# Shaping a nanobody against a Sutterella antiterminator

The nanobody covers a surface of loops and a short helical stretch on the glycerol-3-phosphate responsive antiterminator from Sutterella, where segments from both ends of the chain meet.

Target sequence: MTHCAQAGTLSPRTTEPLVVHKELAEVLANPVIAVVRSAEELAEALTSRVSAIEIRSGDLASLPALIDRVRAARKSVMLYPELIAGLGRDPAAIDFLCGYARPTAIVSTKKQILQKARACGLITIFQIFMIDTQAFETGIQTARRLDCDAVEIMPGAIPHIIREVSSQLPLPVLCAGLVKTEAEIHEVLKAGAQAVATSRRPLWFASSLREVAA

Starting nanobody: QVQLQESGGGLVQAGGSLRLSCAASEHTFSINSVGWFRQAPGKEREFVAAIILKKRLIYYADSVKGRFTISRDNAKRTQYLQMSSLKPEDTAVYYCAAARSNIINLRESDVDYWGQGTQVTVSS

In silico complex, binder last:
């Protein structure tokens, strides 16, 4: 527990319910997260009802302005720092994000990046690539030890894997990749995912999305 | 059909505590989240707290975080709202809610089943 409401007990984190941070709840307010890789995609995503935008492209110089645009539209911004040109792949990159750009959340496979991002108050999302059984098992064990706020499974359109991860981790689970239809969105949500991150533009306008609060 | 019954409301002095309970009927297997909303006179009904049953994920509204605790006893199909450090601003009708959705940041339109409401009045 990052809030220490129960500070006197030093409670075991694996046995308590997880209180979801406000900023993470805002990211998860709609079940679809728009993954954008261009300015054109960002402009379109900003007209949709999605509550959060995951930026997987861009460069260091443009990043603060991109984040400001997303915030001006009253949406949360998730950033995958390894995919930003000019931003290093070490913990020093997080100092820039924490001090200047301030995304809502960091998505990464790198434990050191996530640990530093958490220390400066950013929401942390550990991405697990499901490339084989060993990667899955290692990812789950890492997620249990890493004090992150959520996990993102990639590829995510495999309901039985979502069910297995959801049963093993007391964390919100996001899914990314290979979701093509609204029916598939509903299927992965039923399996235990809290949200689906997708670059598939029609899904950003799915009829099941909630209206953004004024 | 799920039926929800609140209990535990009443009058309490500021700084006091109160525990609300909400019991559900036996038809709960399709419910994925449970929670509490409240409505003060002249205001819209607002979210207070929720819990996602399968993953035990909890979310609180900012106005109650640190003072209120939601919990669930699945065997009794009962959720609780422990309210501490109560303020006059907490005066409202409190509604128990249940949803088939697993969205944590519930809005009124996401709720499938409502209780009848119980009055909580906090005197200064």
């Amino acid at each position: 527990m990052t809030h220490c409401a129960q500070a006197g007990t030093l409670s075991p984190r694996t046995t308590e319910p997880l209180v979801v941070h406000k900023e993470l709840a805002e990211v998860l307010a709609n079940p679809v997260i728009a993954v954008v890789r261009s300015a054109e995609e960002l402009a379109e995503a900003l007209t949709s009802r999605v509550s959060a935008i995951e930026i997987r492209s861009g460069d260091l110089a443009s990043l603060p302005a991109l984040i400001d645009r997303v915030r001006a539209a009253r949406k949360s911004v998730m950033l995958y720092p390894e995919l930003i040109a000019g931003l290093g792949r070490d913990p020093a990159a997080i100092d820039f994000l924490c001090g200047y750009a301030r995304p809502t959340a960091i998505v990464s496979t790198k434990k050191q990046i996530l640990q530093k991002a958490r220390a400066c108050g950013l929401i942390t999302i550990f991405q697990i690539f499901m490339i084989d059984t060993q990667a899955f098992e290692t990812g789950i064990q890492t997620a249990r030890r890493l004090d992150c706020d959520a996990v993102e499974i990639m590829p995510g359109a495999i309901p039985h894997i979502i069910r297995e991860v959801s049963s093993q981790l007391p964390l919100p689970v996001l899914c990314a990749g290979l979701v093509k239809t609204e029916a598939e969105i509903h299927e992965v949500l039923k399996a235990g995912a809290q949200a689906v991150a997708t670059s598939r533009r029609p899904l950003w306008f799915a009829s099941s999305l909630r209206e953004v609060a004024a | 059909q799920v039926q929800l019954q609140e209990s535990g409301g009443g009058l309490v002095q500021a700084g006091g505590s109160l525990r609300l309970s909400c019991a559900a009927s036996e038809h709960t297997f399709s419910i994925n989240s449970v929670g509490w909303f409240r409505q003060a006179p002249g205001k819209e009904r607002e979210f207070v707290a929720a819990i996602i049953l399968k993953k035990r994920l909890i979310y609180y509204a900012d106005s109650v975080k640190g003072r209120f605790t939601i919990s669930r006893d699945n065997a009794k199909r009962t959720q609780y709202l422990q309210m501490s450090s109560l303020k006059p601003e907490d005066t409202a009708v409190y509604y128990c809610a249940a949803a088939r959705s697993n969205i944590i940041n519930l809005r009124e339109s996401d709720v499938d089943y409502w209780g009848q409401g119980t009055q909580v009045t906090v005197s200064s």

All structures and outcomes here are computed rather than measured, with each edit judged from a predicted complex. Numbering is sequential along each chain, not by an antibody scheme.

The binder's CDR2 loop pairs its backbone with target Leu18 and Val20, while CDR3 gathers around target Arg210. Each design edits the parent sequence, meaning the best nanobody so far, and is compared with it.

## CDR3 and the target's Arg210

Changing arginine 107 to glutamate is expected to give a weaker binder. Arg107 lies against target Arg210, despite their like charges, and hydrogen-bonds to the backbone of target Glu211. Glutamate gains a salt bridge to Arg210 but loses that bond, suggesting that the bond matters more than pairing the charges.

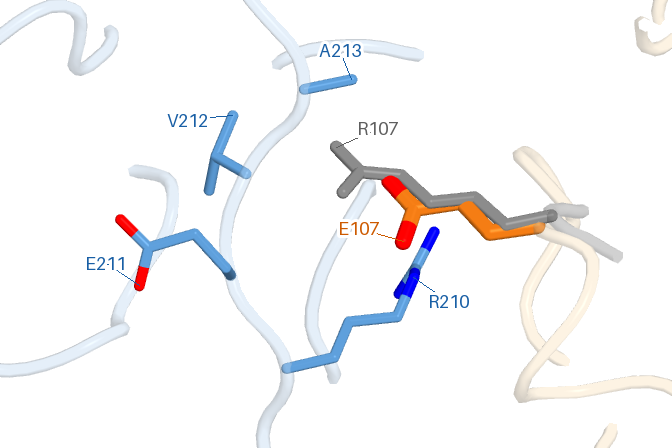
Arginine 107 (gray, old) to glutamate (orange, new), with target Arg210, Glu211, Val212 and Ala213 in blue. Dashes in these pictures mark polar contacts in a single prediction; a bond that most other predictions lack is treated as absent in the text.

Asparagine 105 to isoleucine, with aspartate 110 to serine, also weakens predicted binding. Asn105 touches target Ala29 and hydrogen-bonds through its backbone to target Arg210, with which Asp110 forms a salt bridge. Neither replacement keeps a lasting contact, and the pose shifts.

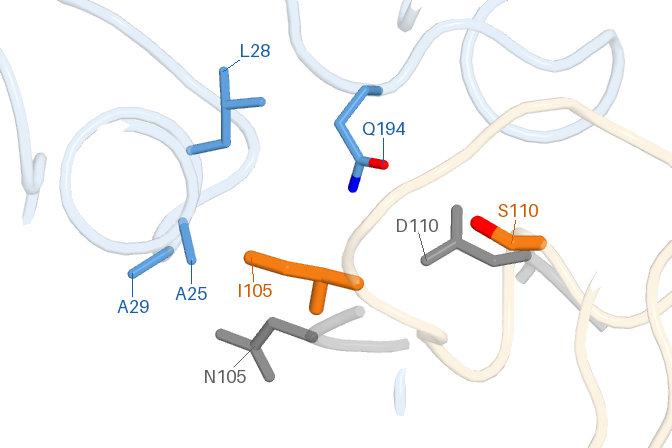
Asparagine 105 to isoleucine and aspartate 110 to serine near target Ala25, Leu28 and Ala29, with the old binder overlaid on the new pose.

A design combining isoleucine 52 to threonine and arginine 107 to tyrosine is expected to be a weaker binder. Position 52 only grazes target Gln194 either way. Tyrosine stays against target Arg210 without bonding to Glu211, and in the shifted pose binder Arg56 loses its hydrogen bonds to target Thr15 and Leu18.

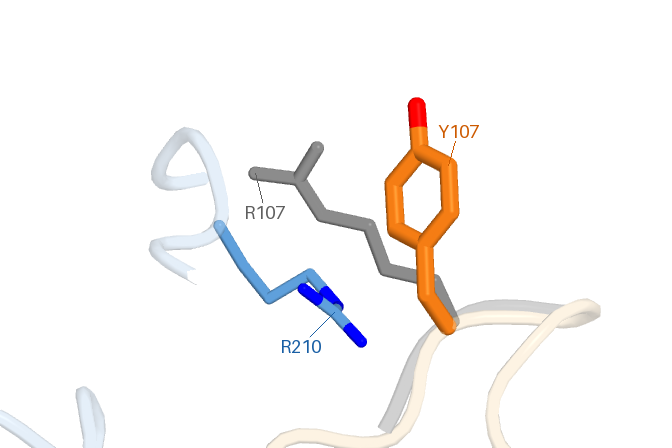
Arginine 107 to tyrosine beside target Arg210, with the old binder overlaid on the new pose.

With isoleucine 103 to phenylalanine, the nanobody is expected to be a stronger binder. Isoleucine rests on target Arg210, whereas the ring also reaches target Pro31. Its broad, flat face probably suits both the proline ring and the long arginine side chain. This edit enters the parent sequence.

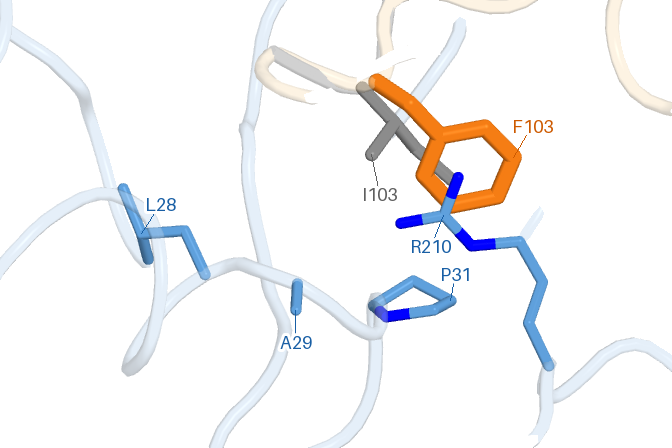
Isoleucine 103 to phenylalanine among target Leu28, Ala29, Pro31 and Arg210.

Arginine 107 to aspartate yields a weaker predicted binder. Its contacts with target Arg210 and Glu211 give way to a salt bridge with target Arg74 as the nanobody repositions. A new charge pair apparently need not repay the contacts it displaces.

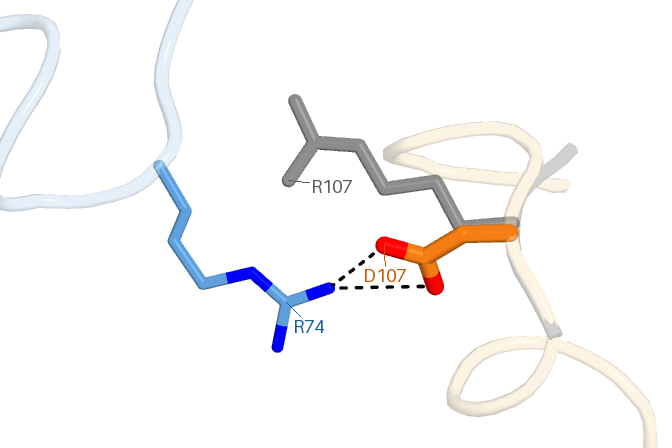
Arginine 107 to aspartate beside target Arg74, with the old binder overlaid on the new pose.

## The CDR2 backbone pairing and neighboring CDR3 contacts

Together, arginine 56 to alanine and leucine 57 to valine are expected to make a weaker binder. Alanine preserves the backbone pairing with target Leu18 but gives up target Thr15. Valine keeps target Val20 while trading side-chain contact with Leu18 and Pro172 for Leu171. The shorter side chains may cover this surface less fully.

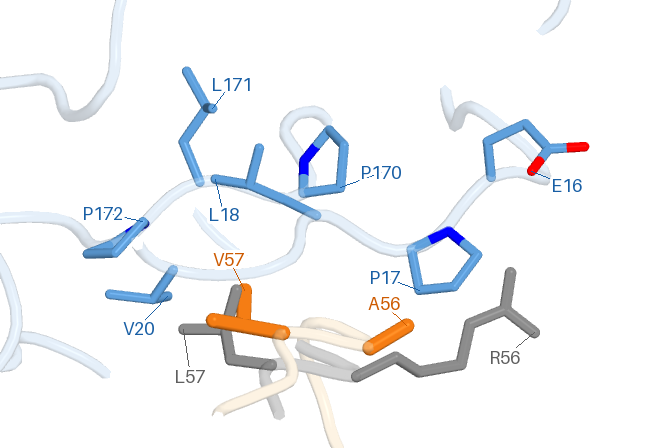
Arginine 56 to alanine and leucine 57 to valine near target Pro17, Leu18, Val20 and Leu171.

Pairing arginine 56 to glutamine with tyrosine 59 to aspartate produces a far weaker predicted binder. In the parent sequence, Arg56 meets target Thr15, Pro17 and Leu18, and Tyr59 covers target Ala25. The variant cannot be placed reliably, so its contacts are unknown.

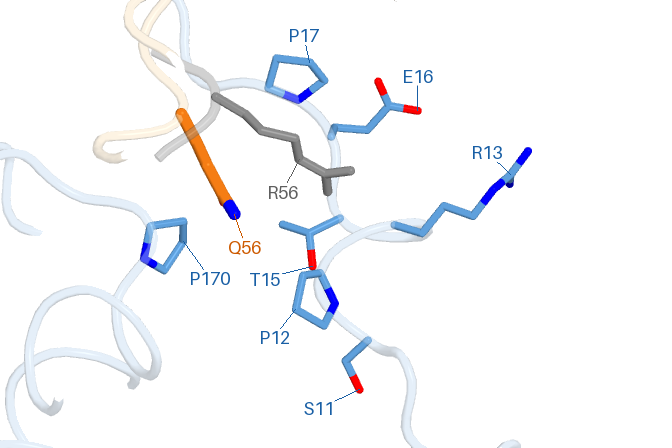
Arginine 56 to glutamine, overlaid on the parent's pose near target Thr15, Glu16 and Pro17.

Serine 101 to arginine leaves expected binding about the same. Neither side chain holds on to the target, although the pose moves and CDR2 exchanges some contacts for others. The parent sequence keeps serine.

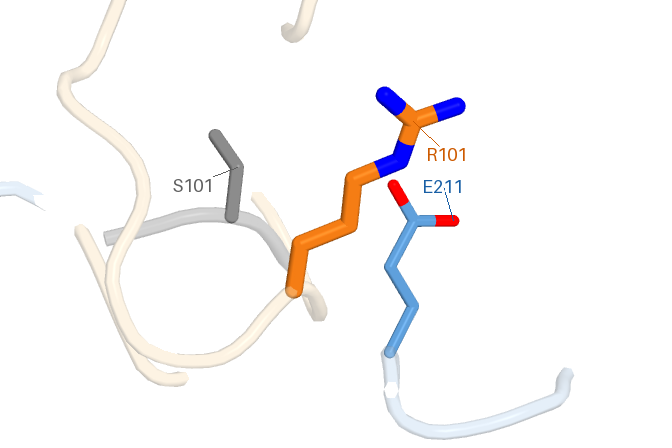
Serine 101 to arginine near target Glu211, with the old binder overlaid on the new pose.

When arginine 56 to lysine accompanies tyrosine 59 to arginine, a much weaker binder is expected. Lysine retains target Pro17 and Leu18 but loses Thr15, and Arg59 merely brushes target Ala25. Replacing an aromatic ring with a charge may suit that nonpolar spot poorly, but the two effects cannot be separated.

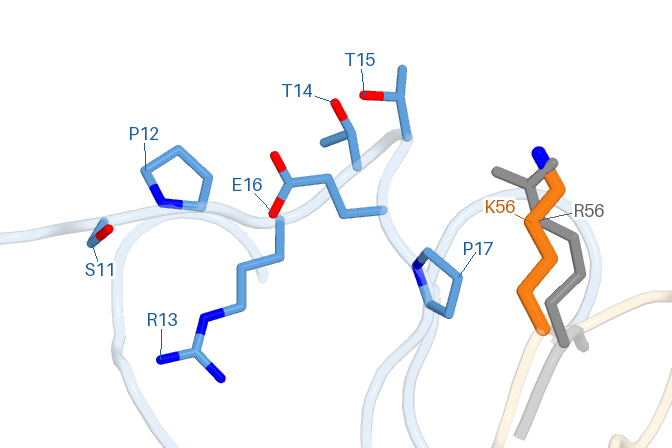
Arginine 56 to lysine beside the target stretch from Ser11 to Pro17.

Leucine 57 to glutamate plus phenylalanine 103 to leucine is expected to be a far weaker binder. Leu57 normally nestles among target Leu18, Val20 and Pro172, while Phe103 spans target Pro31 and Arg210. No dependable complex emerges, though burying an acid among nonpolar groups is one plausible cost.

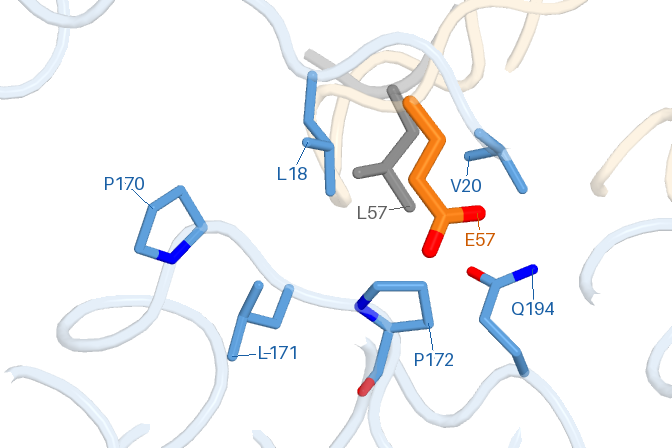
Leucine 57 to glutamate, overlaid on the parent's pose among target Leu18, Val20 and Pro172.

After isoleucine 58 to asparagine and asparagine 102 to glutamine, predicted binding is much weaker. Ile58 lies over target Pro17 and Val19 and pairs its backbone with Leu18 and Val20. Asn102 hydrogen-bonds to target Leu189, Ala193 and Gln194. The new placement is too uncertain to show which contacts survive.

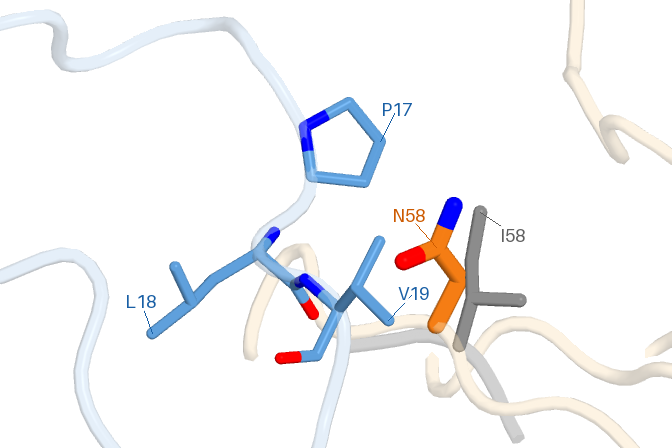
Isoleucine 58 to asparagine beside target Pro17, Leu18 and Val19.

The design carrying arginine 56 to serine and isoleucine 104 to proline is expected to be a weaker binder. Serine keeps the backbone bond to target Leu18 but loses Thr15 and Pro17. Proline abandons isoleucine's contacts with target Val20, Leu28 and Gln194, so lost packing in either loop could contribute.

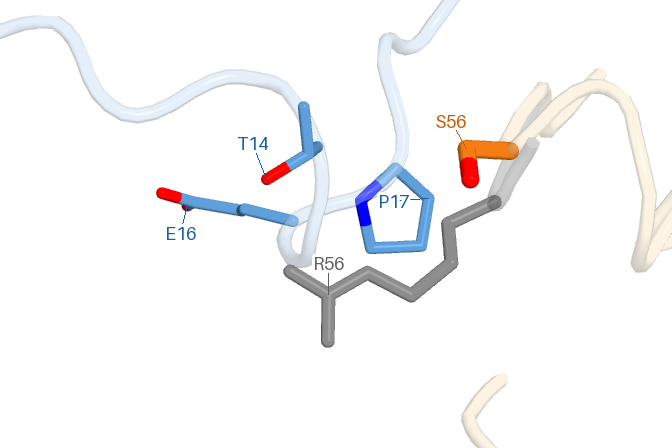
Arginine 56 to serine near target Thr14, Glu16 and Pro17, with the old binder overlaid on the new pose.

Isoleucine 58 to arginine, on its own, makes a weaker predicted binder. Its backbone bonds to target Leu18 and Val20 persist, but contact with Pro17 and Val19 disappears, and neighboring binder Arg56 loses its hydrogen bonds. A branched, nonpolar side chain here probably helps seat the whole segment.

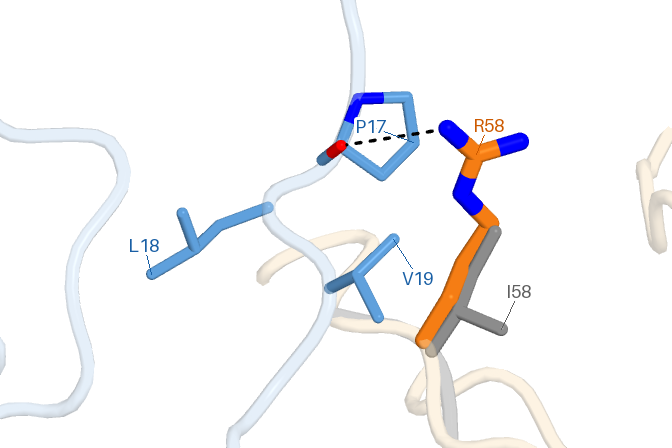
Isoleucine 58 to arginine beside target Pro17, Leu18 and Val19.

For arginine 107 to threonine, the expectation is a weaker binder. The short side chain loses both target Arg210 and Glu211. Removing the positive charge again fails to help, which suggests that arginine's reach and hydrogen bonding outweigh any repulsion.

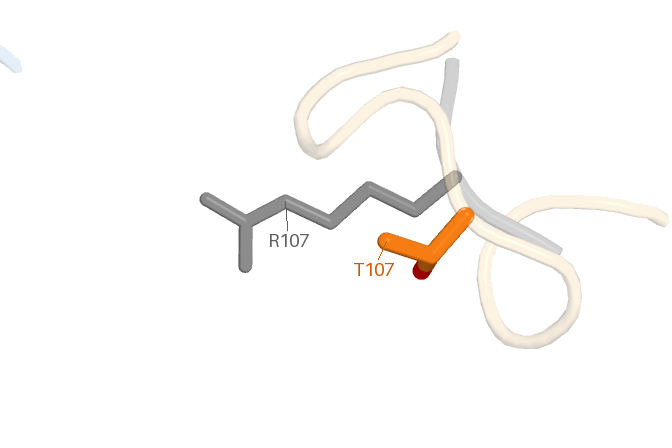
Arginine 107 to threonine, with the old binder overlaid on the new pose and no target residue close enough to draw.

## Around the target's Leu28, Gln194 and Arg210

Asparagine 32 to serine, together with lysine 55 to arginine, is expected to give a stronger binder. Position 32, in CDR1, has no lasting target contact before or after. Lys55 touches target Ser166 and bonds to the backbone of Leu171, whereas Arg55 hydrogen-bonds to target Leu28 and Gln194. Arginine's spread of hydrogen-bond donors may suit that site, but neither edit is tested alone. Both join the parent sequence.

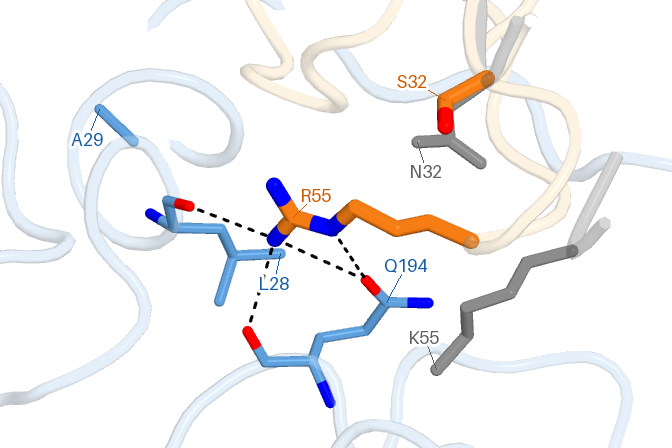
Lysine 55 to arginine and asparagine 32 to serine, with target Leu28, Ala29 and Gln194 and the old binder overlaid on the new pose.

Combining isoleucine 58 to valine with serine 101 to arginine gives a weaker predicted binder. Valine retains isoleucine's contacts from target Pro17 to Val20, and Arg101 adds a bond to the backbone of target Ser208. The pose shifts and binder Arg55 loses some hydrogen bonds, but the contacts offer no clear explanation.

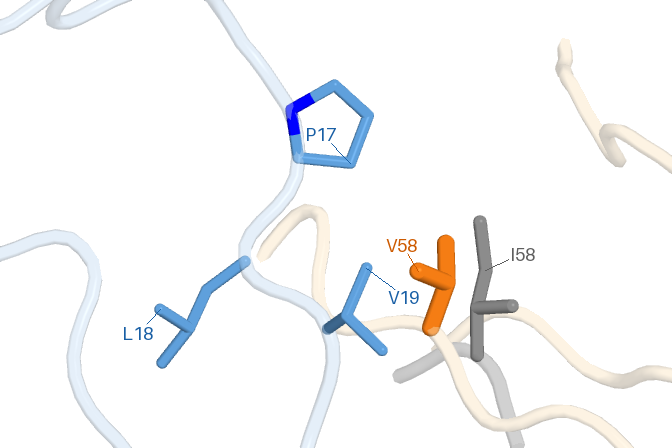
Isoleucine 58 to valine beside target Pro17, Leu18 and Val19.

With phenylalanine 103 to tyrosine and arginine 107 to threonine, a weaker binder is expected. Tyrosine keeps target Arg210 and reaches Pro31, which phenylalanine misses in this parent. Threonine only skims Arg210 and loses target Glu211 and Ala213, consistent with its earlier cost as a single edit.

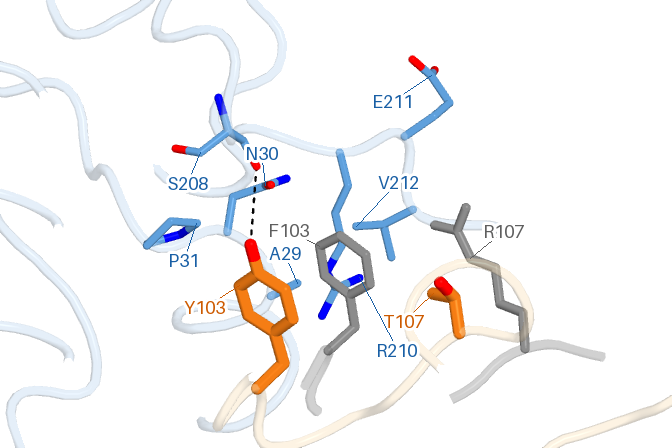
Phenylalanine 103 to tyrosine and arginine 107 to threonine near target Pro31, Arg210 and Glu211.

Valine 34 to methionine with isoleucine 58 to valine is expected to bind about as well as the parent sequence. Position 34 engages the target in neither form, and Val58 preserves the contacts with target Pro17 and Val19. Binder Arg55 trades bonds to target Leu28 and Gln194 for contacts with Ser166 and Leu171, so it may have more than one workable placement. Neither edit is kept.

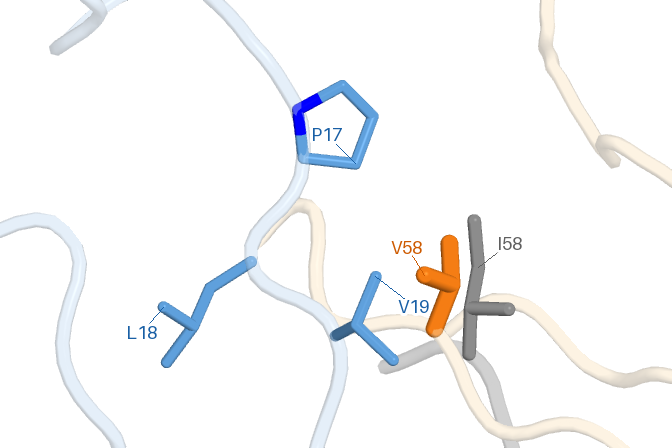
Isoleucine 58 to valine, shown with target Pro17, Leu18 and Val19.

## The whole interface

The best design carries asparagine 32 to serine, lysine 55 to arginine and isoleucine 103 to phenylalanine. It is expected to be a far stronger binder than the starting nanobody, and its interface is predicted with confidence.

Final nanobody: QVQLQESGGGLVQAGGSLRLSCAASEHTFSISSVGWFRQAPGKEREFVAAIILKRRLIYYADSVKGRFTISRDNAKRTQYLQMSSLKPEDTAVYYCAAARSNFINLRESDVDYWGQGTQVTVSS

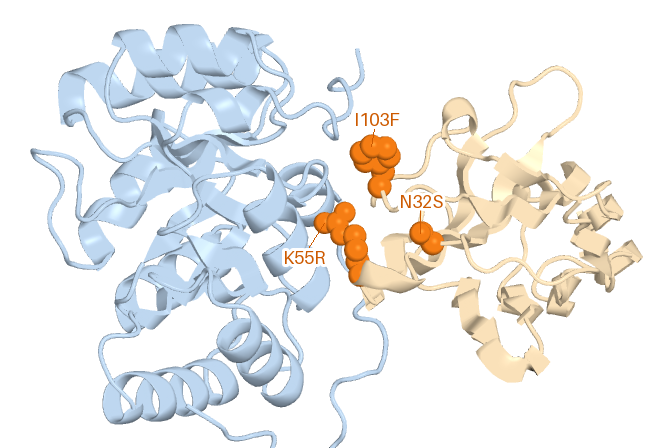
The final complex, with the target pale blue, the binder pale orange and the changed side chains as orange spheres.

In CDR2, the predictions favor backbone pairing with target Leu18 and Val20, supported by a branched, nonpolar residue at binder position 58 over target Pro17 and Val19. They also favor binder Arg55 (introduced with Ser32), Arg56, nonpolar Leu57 and aromatic Tyr59, although that evidence comes from paired edits.

In CDR3, they favor an aromatic ring at position 103 against target Arg210, and arginine at 107 reaching the backbone of target Glu211. Paired edits also support keeping the binder's nonpolar Ile104, hydrogen-bonding Asn105 and salt-bridging Asp110.

The predictions argue against putting charged or polar side chains in place of binder residues 57 to 59, shortening Arg56, or replacing Arg107 simply because it sits beside another positive charge.